# Reading a nanobody's interface with an archaeal thioredoxin

The starting design is a nanobody modelled against a putative thioredoxin from Methanosphaera stadtmanae, with its CDR3 loop lying along one of the target's surface loops.

Target sequence: MVVLLEVFTSKNCPFCPKAIAAVEEAVKELGSQVEYKHYDVDEDVDKTMEYKIMSVPTIVVNGRVAFRDAPEPKRLISKIKRNMK

Starting nanobody: QVQLVESGGGLVQAGGSLRLSCAASGFTISDKWMYWYRQAPGKEREWVAAIKDGGGRIRYADSVKGRFTISRDNAKNTVYLQMNSLKPEDTAVYYCNVLLFYPLPDESGYWGQGTQVTVSA

Here is the predicted structure of the unmutated complex.
Amino acid sequence: MVVLLEVFTSKNCPFCPKAIAAVEEAVKELGSQVEYKHYDVDEDVDKTMEYKIMSVPTIVVNGRVAFRDAPEPKRLISKIKRNMK
Amino acid sequence: QVQLVESGGGLVQAGGSLRLSCAASGFTISDKWMYWYRQAPGKEREWVAAIKDGGGRIRYADSVKGRFTISRDNAKNTVYLQMNSLKPEDTAVYYCNVLLFYPLPDESGYWGQGTQVTVSA
Repeated sequence: MVVLLEVFTSKNCPFCPKAIAAVEEAVKELGSQVEYKHYDVDEDVDKTMEYKIMSVPTIVVNGRVAFRDAPEPKRLISKIKRNMK
Repeated sequence: QVQLVESGGGLVQAGGSLRLSCAASGFTISDKWMYWYRQAPGKEREWVAAIKDGGGRIRYADSVKGRFTISRDNAKNTVYLQMNSLKPEDTAVYYCNVLLFYPLPDESGYWGQGTQVTVSA
């Protein structure tokens, strides 16, 4: 089953680059098992409000908020794998 | 600490108007995305309007376009929602919110008590 991985960031967000790096590592490891989408809260306003994103970075796994921080890649990968079943 | 206090709700007949206020403290609204959401009985919270900057970045949900206007007064650190041509389906608790670059320690901290708007037929 393919896991939907969605990441919300902003250009001026200090911890967003680390969150993006962790997500990219997870995508590299998990390949086609993950569908990755990256949203910028200043451009993707409708999506940000629809998901009720009130802080950045935020990582959403299968439509549910999973992290409101920049997790270590292993921790993120473990979370994604739990959502494959 | 971040606080957002909604006010201005009430009972109004269909076709009427209300103006909601959101007083912010613990931060300055001038460079932040500020939001209005609403929650009708038995429904999920839904977004209504968003504003960042001096009107260059404003968004409305389709259901309120042309009837509601979001605005802000940076000197008063306050956001407004002018609601015109109100309909019974606008009946809800209205919540104000802000986008932060850090999480709050508790999920309940993202939502205040809101202000009740009731539109009678």

Numbering runs sequentially along each chain, without an antibody scheme. CDR3 forms backbone hydrogen bonds to target M54 and V56, while CDR1 and CDR2 converge on target D42. Binder W33, Y35 and W47 rest against the helix carrying target V45 and M49.

Every structure and outcome here is computed, not measured. Each step mutates the current lead, initially the starting design, and is compared with it.

## Around target D42, M54 and R68

Step 1 combines N97→E and P103→G. Binder N97 rests against target M54, and P103 against target R68. How do these mutations affect the bound state?

Prediction: It is greatly destabilised. The model finds no reliable placement. A charge beside methionine or a floppier loop could each be responsible.

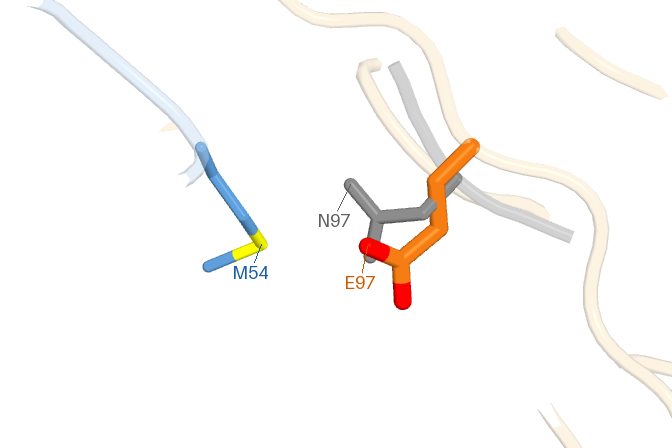
N97→E beside target M54, with the old side chain gray, the new one orange and target residues blue. These views use one predicted model apiece and draw its polar contacts as dashes; only those that persist from model to model count as bonds in the text.

Step 2 is R57→I, replacing a CDR2 arginine that forms a salt bridge with target D42. Is binding preserved, improved or reduced?

Prediction: Reduced. Isoleucine only grazes target D42. Binder L100 and Y110 gain contacts with target S55, but apparently these cannot repay the lost charge pairing.

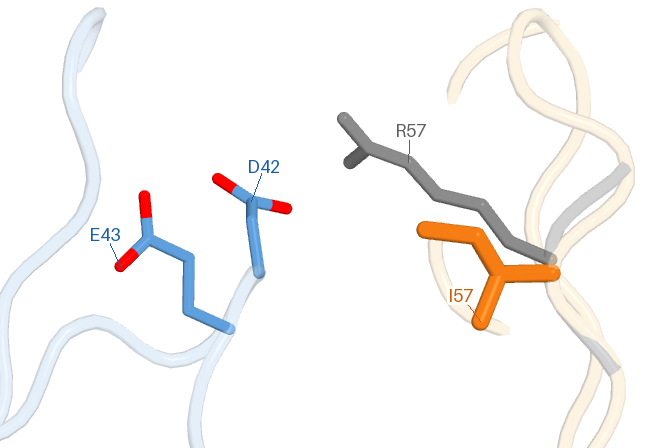
R57→I near target D42 and E43.

Step 3 pairs W33→I with P103→S. The tryptophan hydrogen-bonds to target D42 and covers target V45; the proline touches target R68. What happens to binding?

Prediction: It gets much weaker, and the pose becomes uncertain. Isoleucine lacks the indole's breadth and hydrogen-bond donor, though losing proline may also matter.

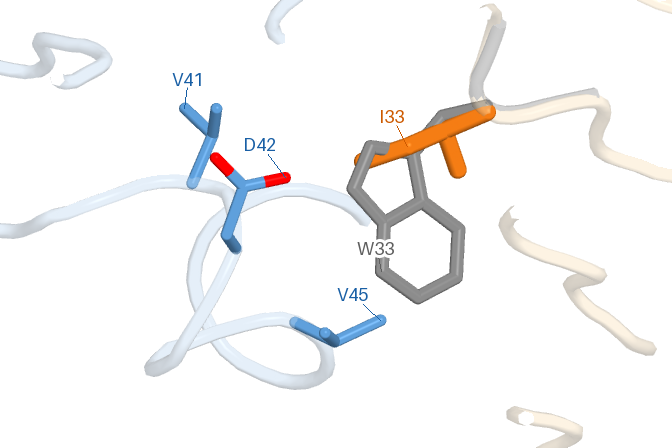
W33→I laid onto the earlier design's pose, with target V41, D42 and V45.

Step 4, R57→E, reverses the charge of the arginine paired with target D42. Does it give better affinity than the current lead?

Prediction: No, far poorer. No convincing complex emerges. Removing this positive charge hurt, and reversing it hurts more, probably through repulsion from target D42 and E43.

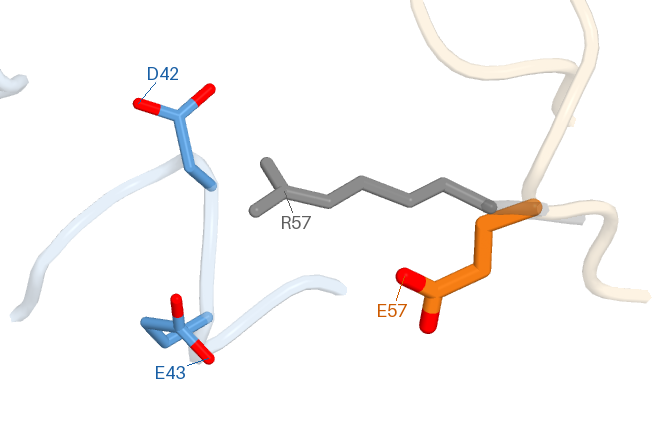
R57→E near target D42 and E43.

## The CDR3 loop

Step 5 makes F101→S and E107→Q. The phenylalanine contacts target N12 and V56, and the glutamate forms a salt bridge with target R68. How does the bound state respond?

Prediction: It is strongly destabilised, with no dependable pose. An aromatic ring and a charge disappear together, so their costs cannot be separated.

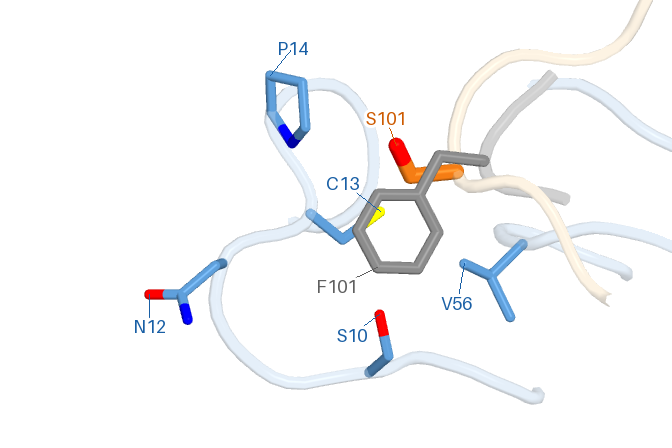
F101→S with target S10, N12, C13, P14 and V56.

Step 6 combines R59→H, whose arginine lies against target V45, with P103→Y, whose proline meets target R68. Is binding kept, strengthened or weakened?

Prediction: Greatly weakened. The binder cannot be placed with confidence. Histidine's shorter reach and tyrosine's bulk are both plausible causes.

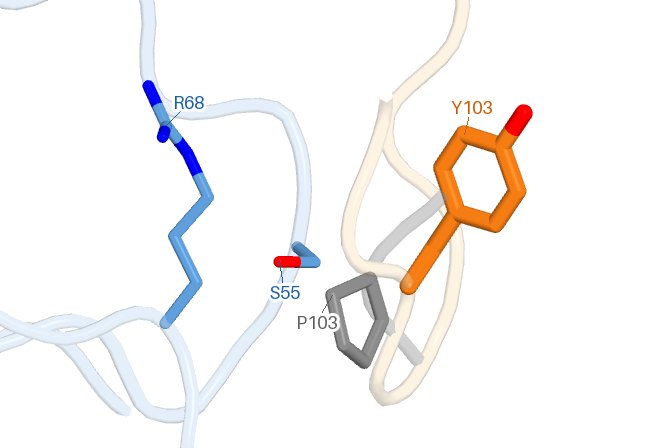
P103→Y near target S55 and R68.

Step 7 introduces L100→F and F101→Y. The backbone of L100 hydrogen-bonds to target M54 and V56, while F101 touches target N12 and V56. What becomes of binding?

Prediction: It improves, and both mutations enter the current lead. F100 keeps the backbone bonds. Y101 contacts target S10 and V56 and hydrogen-bonds to target D42, which its added hydroxyl plausibly allows.

The loop also resettles: Y102 forms a backbone bond with target V56, L104 meets target S55, and P103 trades target R68 for F15. The R57 salt bridge is lost, so it is dispensable in this arrangement. Neither mutation can take sole credit.

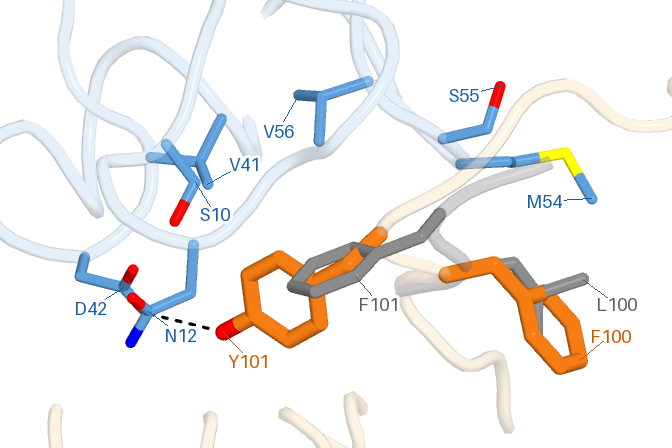
F101→Y and L100→F with target S10, D42, M54, S55 and V56.

Step 8 makes Y101→H and E107→D. The tyrosine spans target S10, D42 and V56, and the glutamate now simply rests against target R68. Does affinity exceed the current lead's?

Prediction: No, it is much poorer. H101 retains only target V56. D107 forms a salt bridge with target R68 and R57 regains target D42, suggesting that these charge pairs cannot replace the tyrosine's fit.

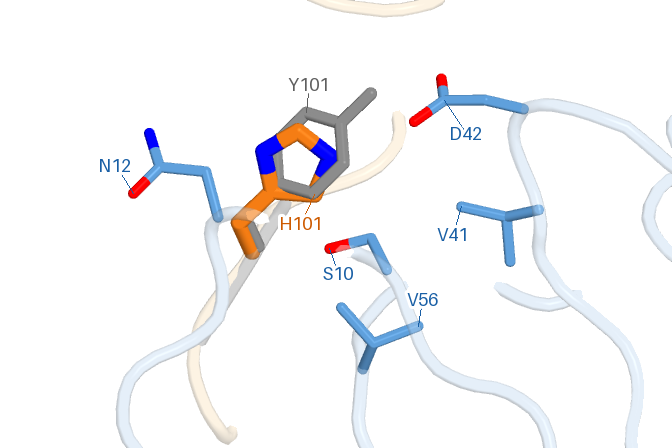
Y101→H with target S10, N12, V41, D42 and V56.

Step 9 pairs V98→T with L104→I. The valine just brushes target M54, and the leucine lies against target S55. What is the impact on the bound state?

Prediction: It is heavily destabilised. Both new side chains make only glancing contact. Binder L99 and Y101 gain neighbours, but W33 and Y37 lose hydrogen bonds to the target, and N97 leaves target M54. Such scattered changes suggest that the binder has shifted.

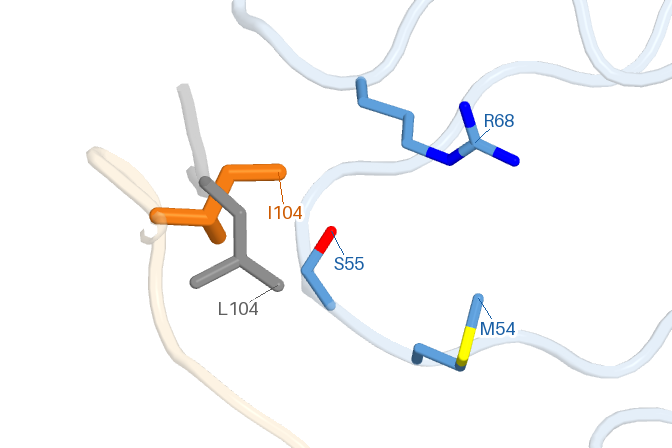
L104→I near target M54, S55 and R68.

Step 10 combines L104→I, again replacing the leucine on target S55, with S108→D, where serine has no stable target contact. Is binding preserved, improved or reduced?

Prediction: Improved, and both mutations are carried forward. I104 skims target M54 and S55, D108 forms a salt bridge with target R68, and E107 gains a hydrogen bond to target S55. The added charge may suit the arginine, and V98→T becomes the likelier culprit in step 9, though neither was tested alone.

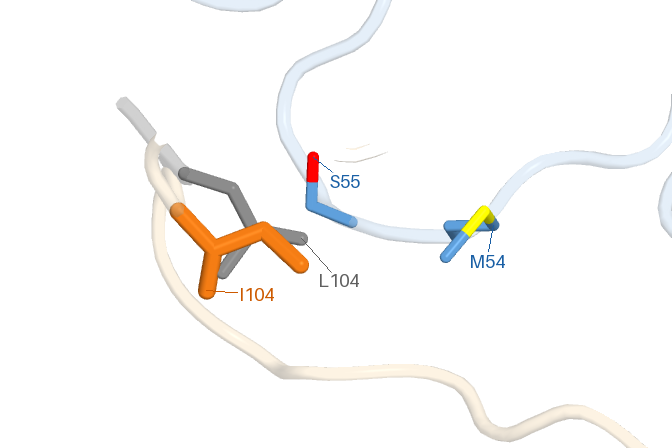
L104→I beside target M54 and S55.

## The target helix and its neighbouring loop

Step 11 makes W33→Y and Y35→M. The tryptophan hydrogen-bonds to target D42 and touches target V45; the tyrosine sits on target M49. What happens to binding?

Prediction: It weakens. Y33 contacts target V45 and M49, and M35 keeps target M49, but the hydrogen bond is gone. Nonpolar contact alone may not be enough here.

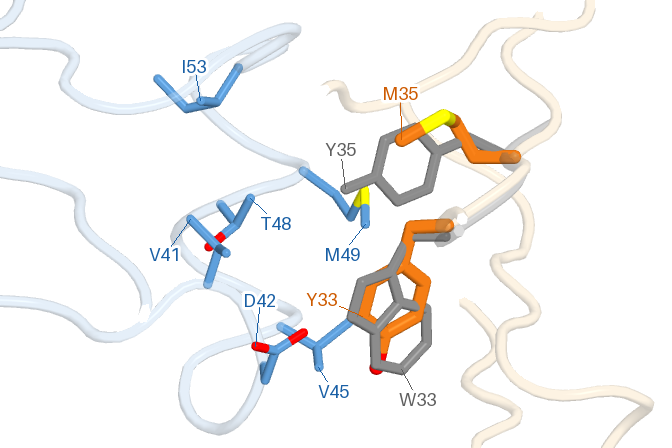
W33→Y and Y35→M with target D42, V45, T48 and M49.

Step 12 pairs F100→L with Y101→D. F100 supplies backbone bonds to target M54 and V56, while Y101 reaches target S10, D42 and V56. Is affinity better than the current lead's?

Prediction: No, far poorer. L100 keeps the backbone bonds and touches target S55, but D101 makes only faint contacts. Binder W47, P103 and E107 also lose contacts. A short acid near target D42 is a likely mismatch.

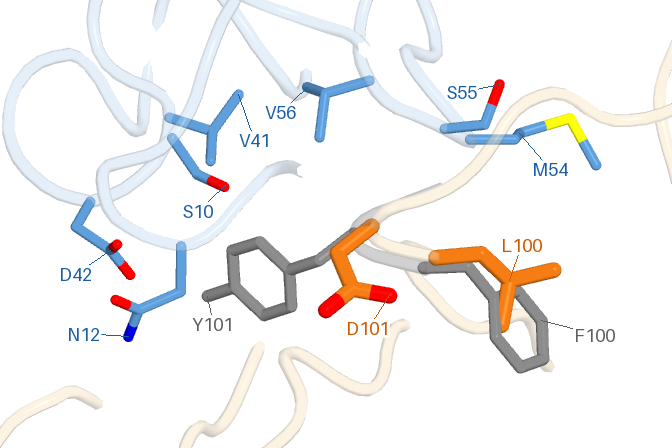
Y101→D and F100→L with target S10, D42, M54, S55 and V56.

Step 13 combines R59→A and L99→N. The arginine leans on target V45, and the leucine nestles against target V41 and I53. How does the bound state fare?

Prediction: It is severely destabilised, leaving no trustworthy pose. Polar asparagine should suit that greasy patch poorly, and alanine offers the helix little surface.

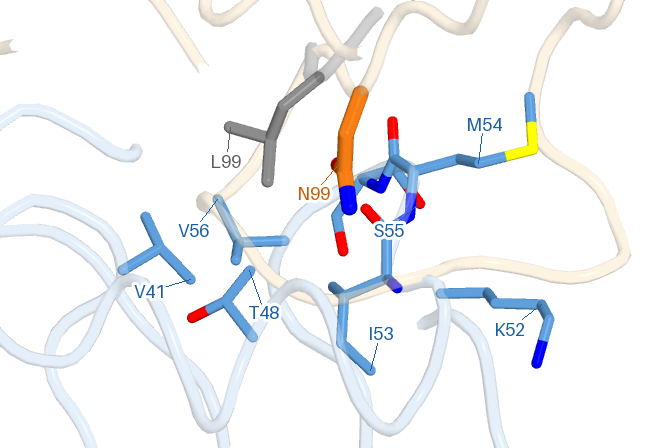
L99→N laid onto the earlier design's pose, with target V41, I53, M54 and V56.

Step 14 makes F100→L and P103→S. F100 bonds through its backbone to target M54 and V56, and P103 now sits among target F15, P57 and D69. Does binding hold, rise or fall?

Prediction: It falls sharply, and the placement is uncertain. Leucine supported those backbone bonds before, which casts suspicion on losing proline's rigid, nonpolar ring.

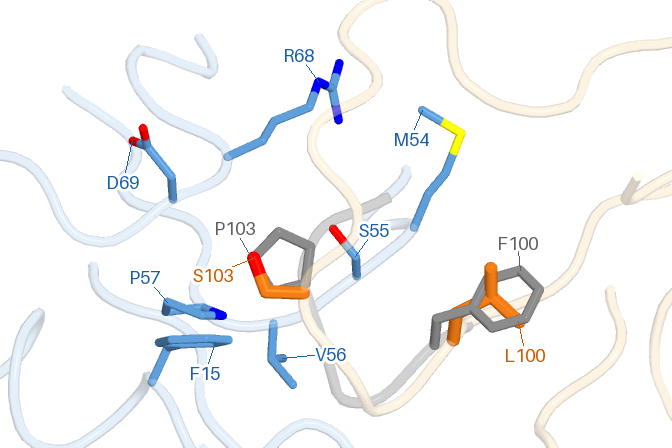
P103→S and F100→L with target F15, M54, V56, P57 and D69.

## CDR3 and CDR1 near target D42

Step 15 is Y101→G, removing the side chain that contacts target S10 and V56 and hydrogen-bonds to target D42. What does this do to binding?

Prediction: It gets weaker. Glycine only brushes target C13, P14 and V56. This lone change shows that the tyrosine contributes, probably through both ring and hydroxyl.

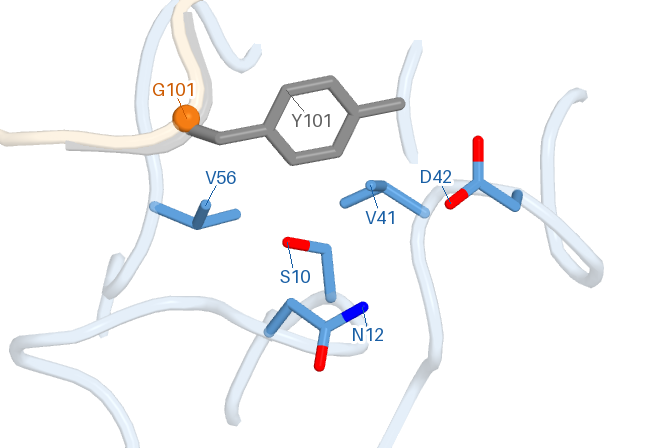
Y101→G with target S10, N12, V41, D42 and V56.

Step 16 pairs W33→I with F100→D. W33 engages target D42 and V45, and the F100 backbone engages target M54 and V56. Does affinity beat the current lead's?

Prediction: No, it is much poorer. The model settles on no clear arrangement. The lost indole and a new charge beside a largely nonpolar loop could both contribute.

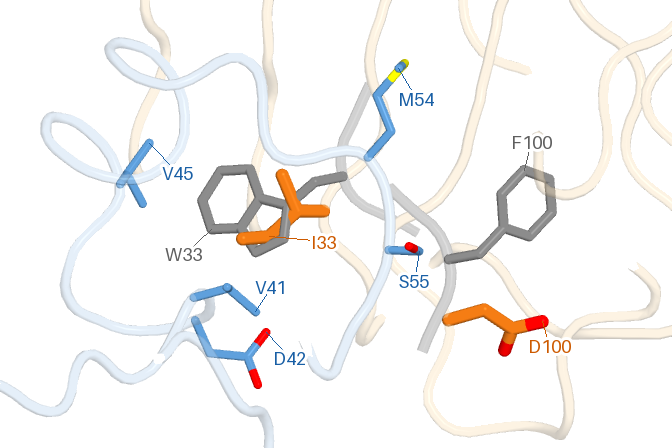
W33→I and F100→D with target V41, D42, V45, M54 and S55.

Step 17 is K32→L, at a CDR1 lysine with no lasting target contact. How is the bound state affected?

Prediction: It is stabilised, and the mutation joins the current lead. Leucine makes no steady contact either, so the contacts do not explain the gain.

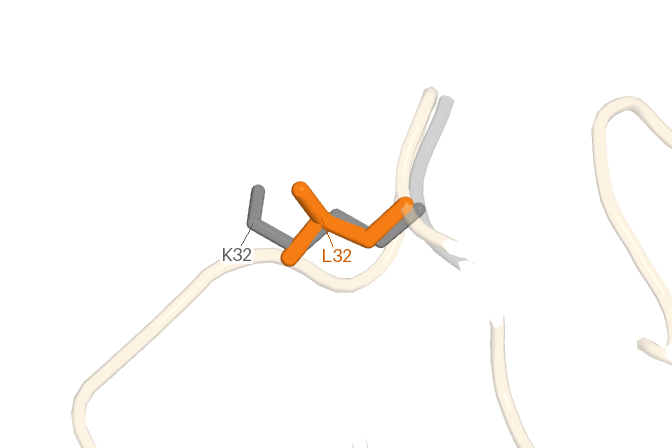
K32→L, with no target residue close enough to be drawn.

Step 18, Y101→R, replaces the tyrosine that touches target S10, D42 and V56. Is binding preserved, improved or reduced?

Prediction: Greatly reduced. Arginine contacts target N12 and forms no salt bridge with target D42, while binder L99 trades target M54 for V56. The site seems to need tyrosine's shape more than an opposite charge.

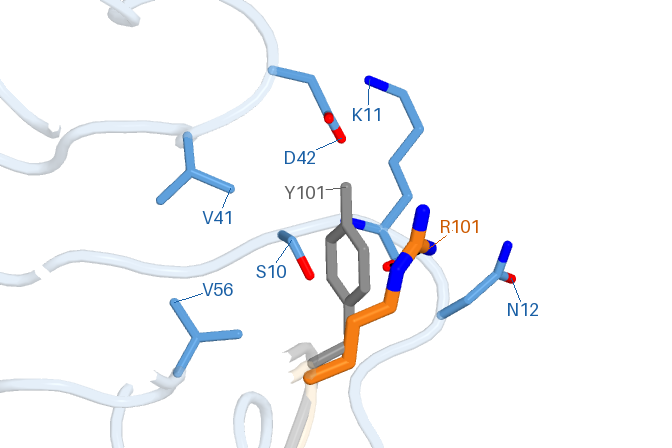
Y101→R with target S10, K11, N12, V41, D42 and V56.

## What this target wants

The best design comes from step 17 and carries K32→L, L100→F, F101→Y, L104→I and S108→D. Its predicted binding is far better than the starting design's, and its interface is modelled with confidence.

Final nanobody: QVQLVESGGGLVQAGGSLRLSCAASGFTISDLWMYWYRQAPGKEREWVAAIKDGGGRIRYADSVKGRFTISRDNAKNTVYLQMNSLKPEDTAVYYCNVLFYYPIPDEDGYWGQGTQVTVSA

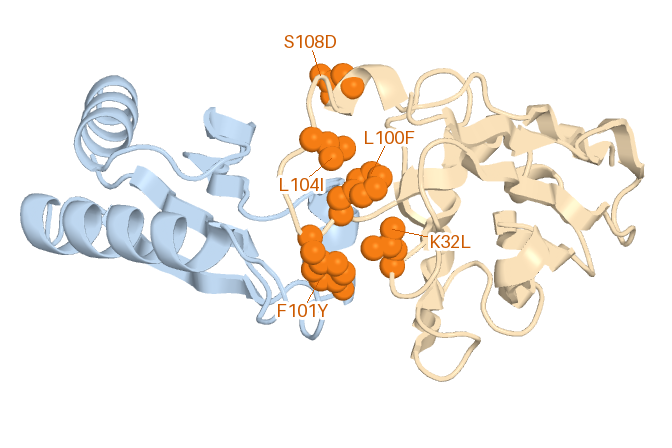
The final complex, with the target pale blue, the binder pale orange and side chains that differ from the start as orange spheres.

The predictions favor a CDR3 whose backbone, at positions 100 and 102, pairs with the loop carrying target M54 and V56. Nonpolar L99 sits against target V41 and I53, and P103 against target F15 and P57. Every variant replacing either fares much worse, though always alongside another mutation.

At target D42, they favor aromatic hydrogen-bond donors, Y101 and W33, with binder K52 supplying a salt bridge. Binder Y35, Y37 and W47 meet the helix at target M49, and R59 pairs with target D46. Target R68 appears to suit an acidic partner. In the final model that is E107, so the D108 bridge may not be a fixed feature.

The predictions argue against acids facing target D42, small or charged replacements for Y101, and polar side chains on the nonpolar patches. They also favor leucine over lysine at binder position 32, so positions without direct contact deserve testing too.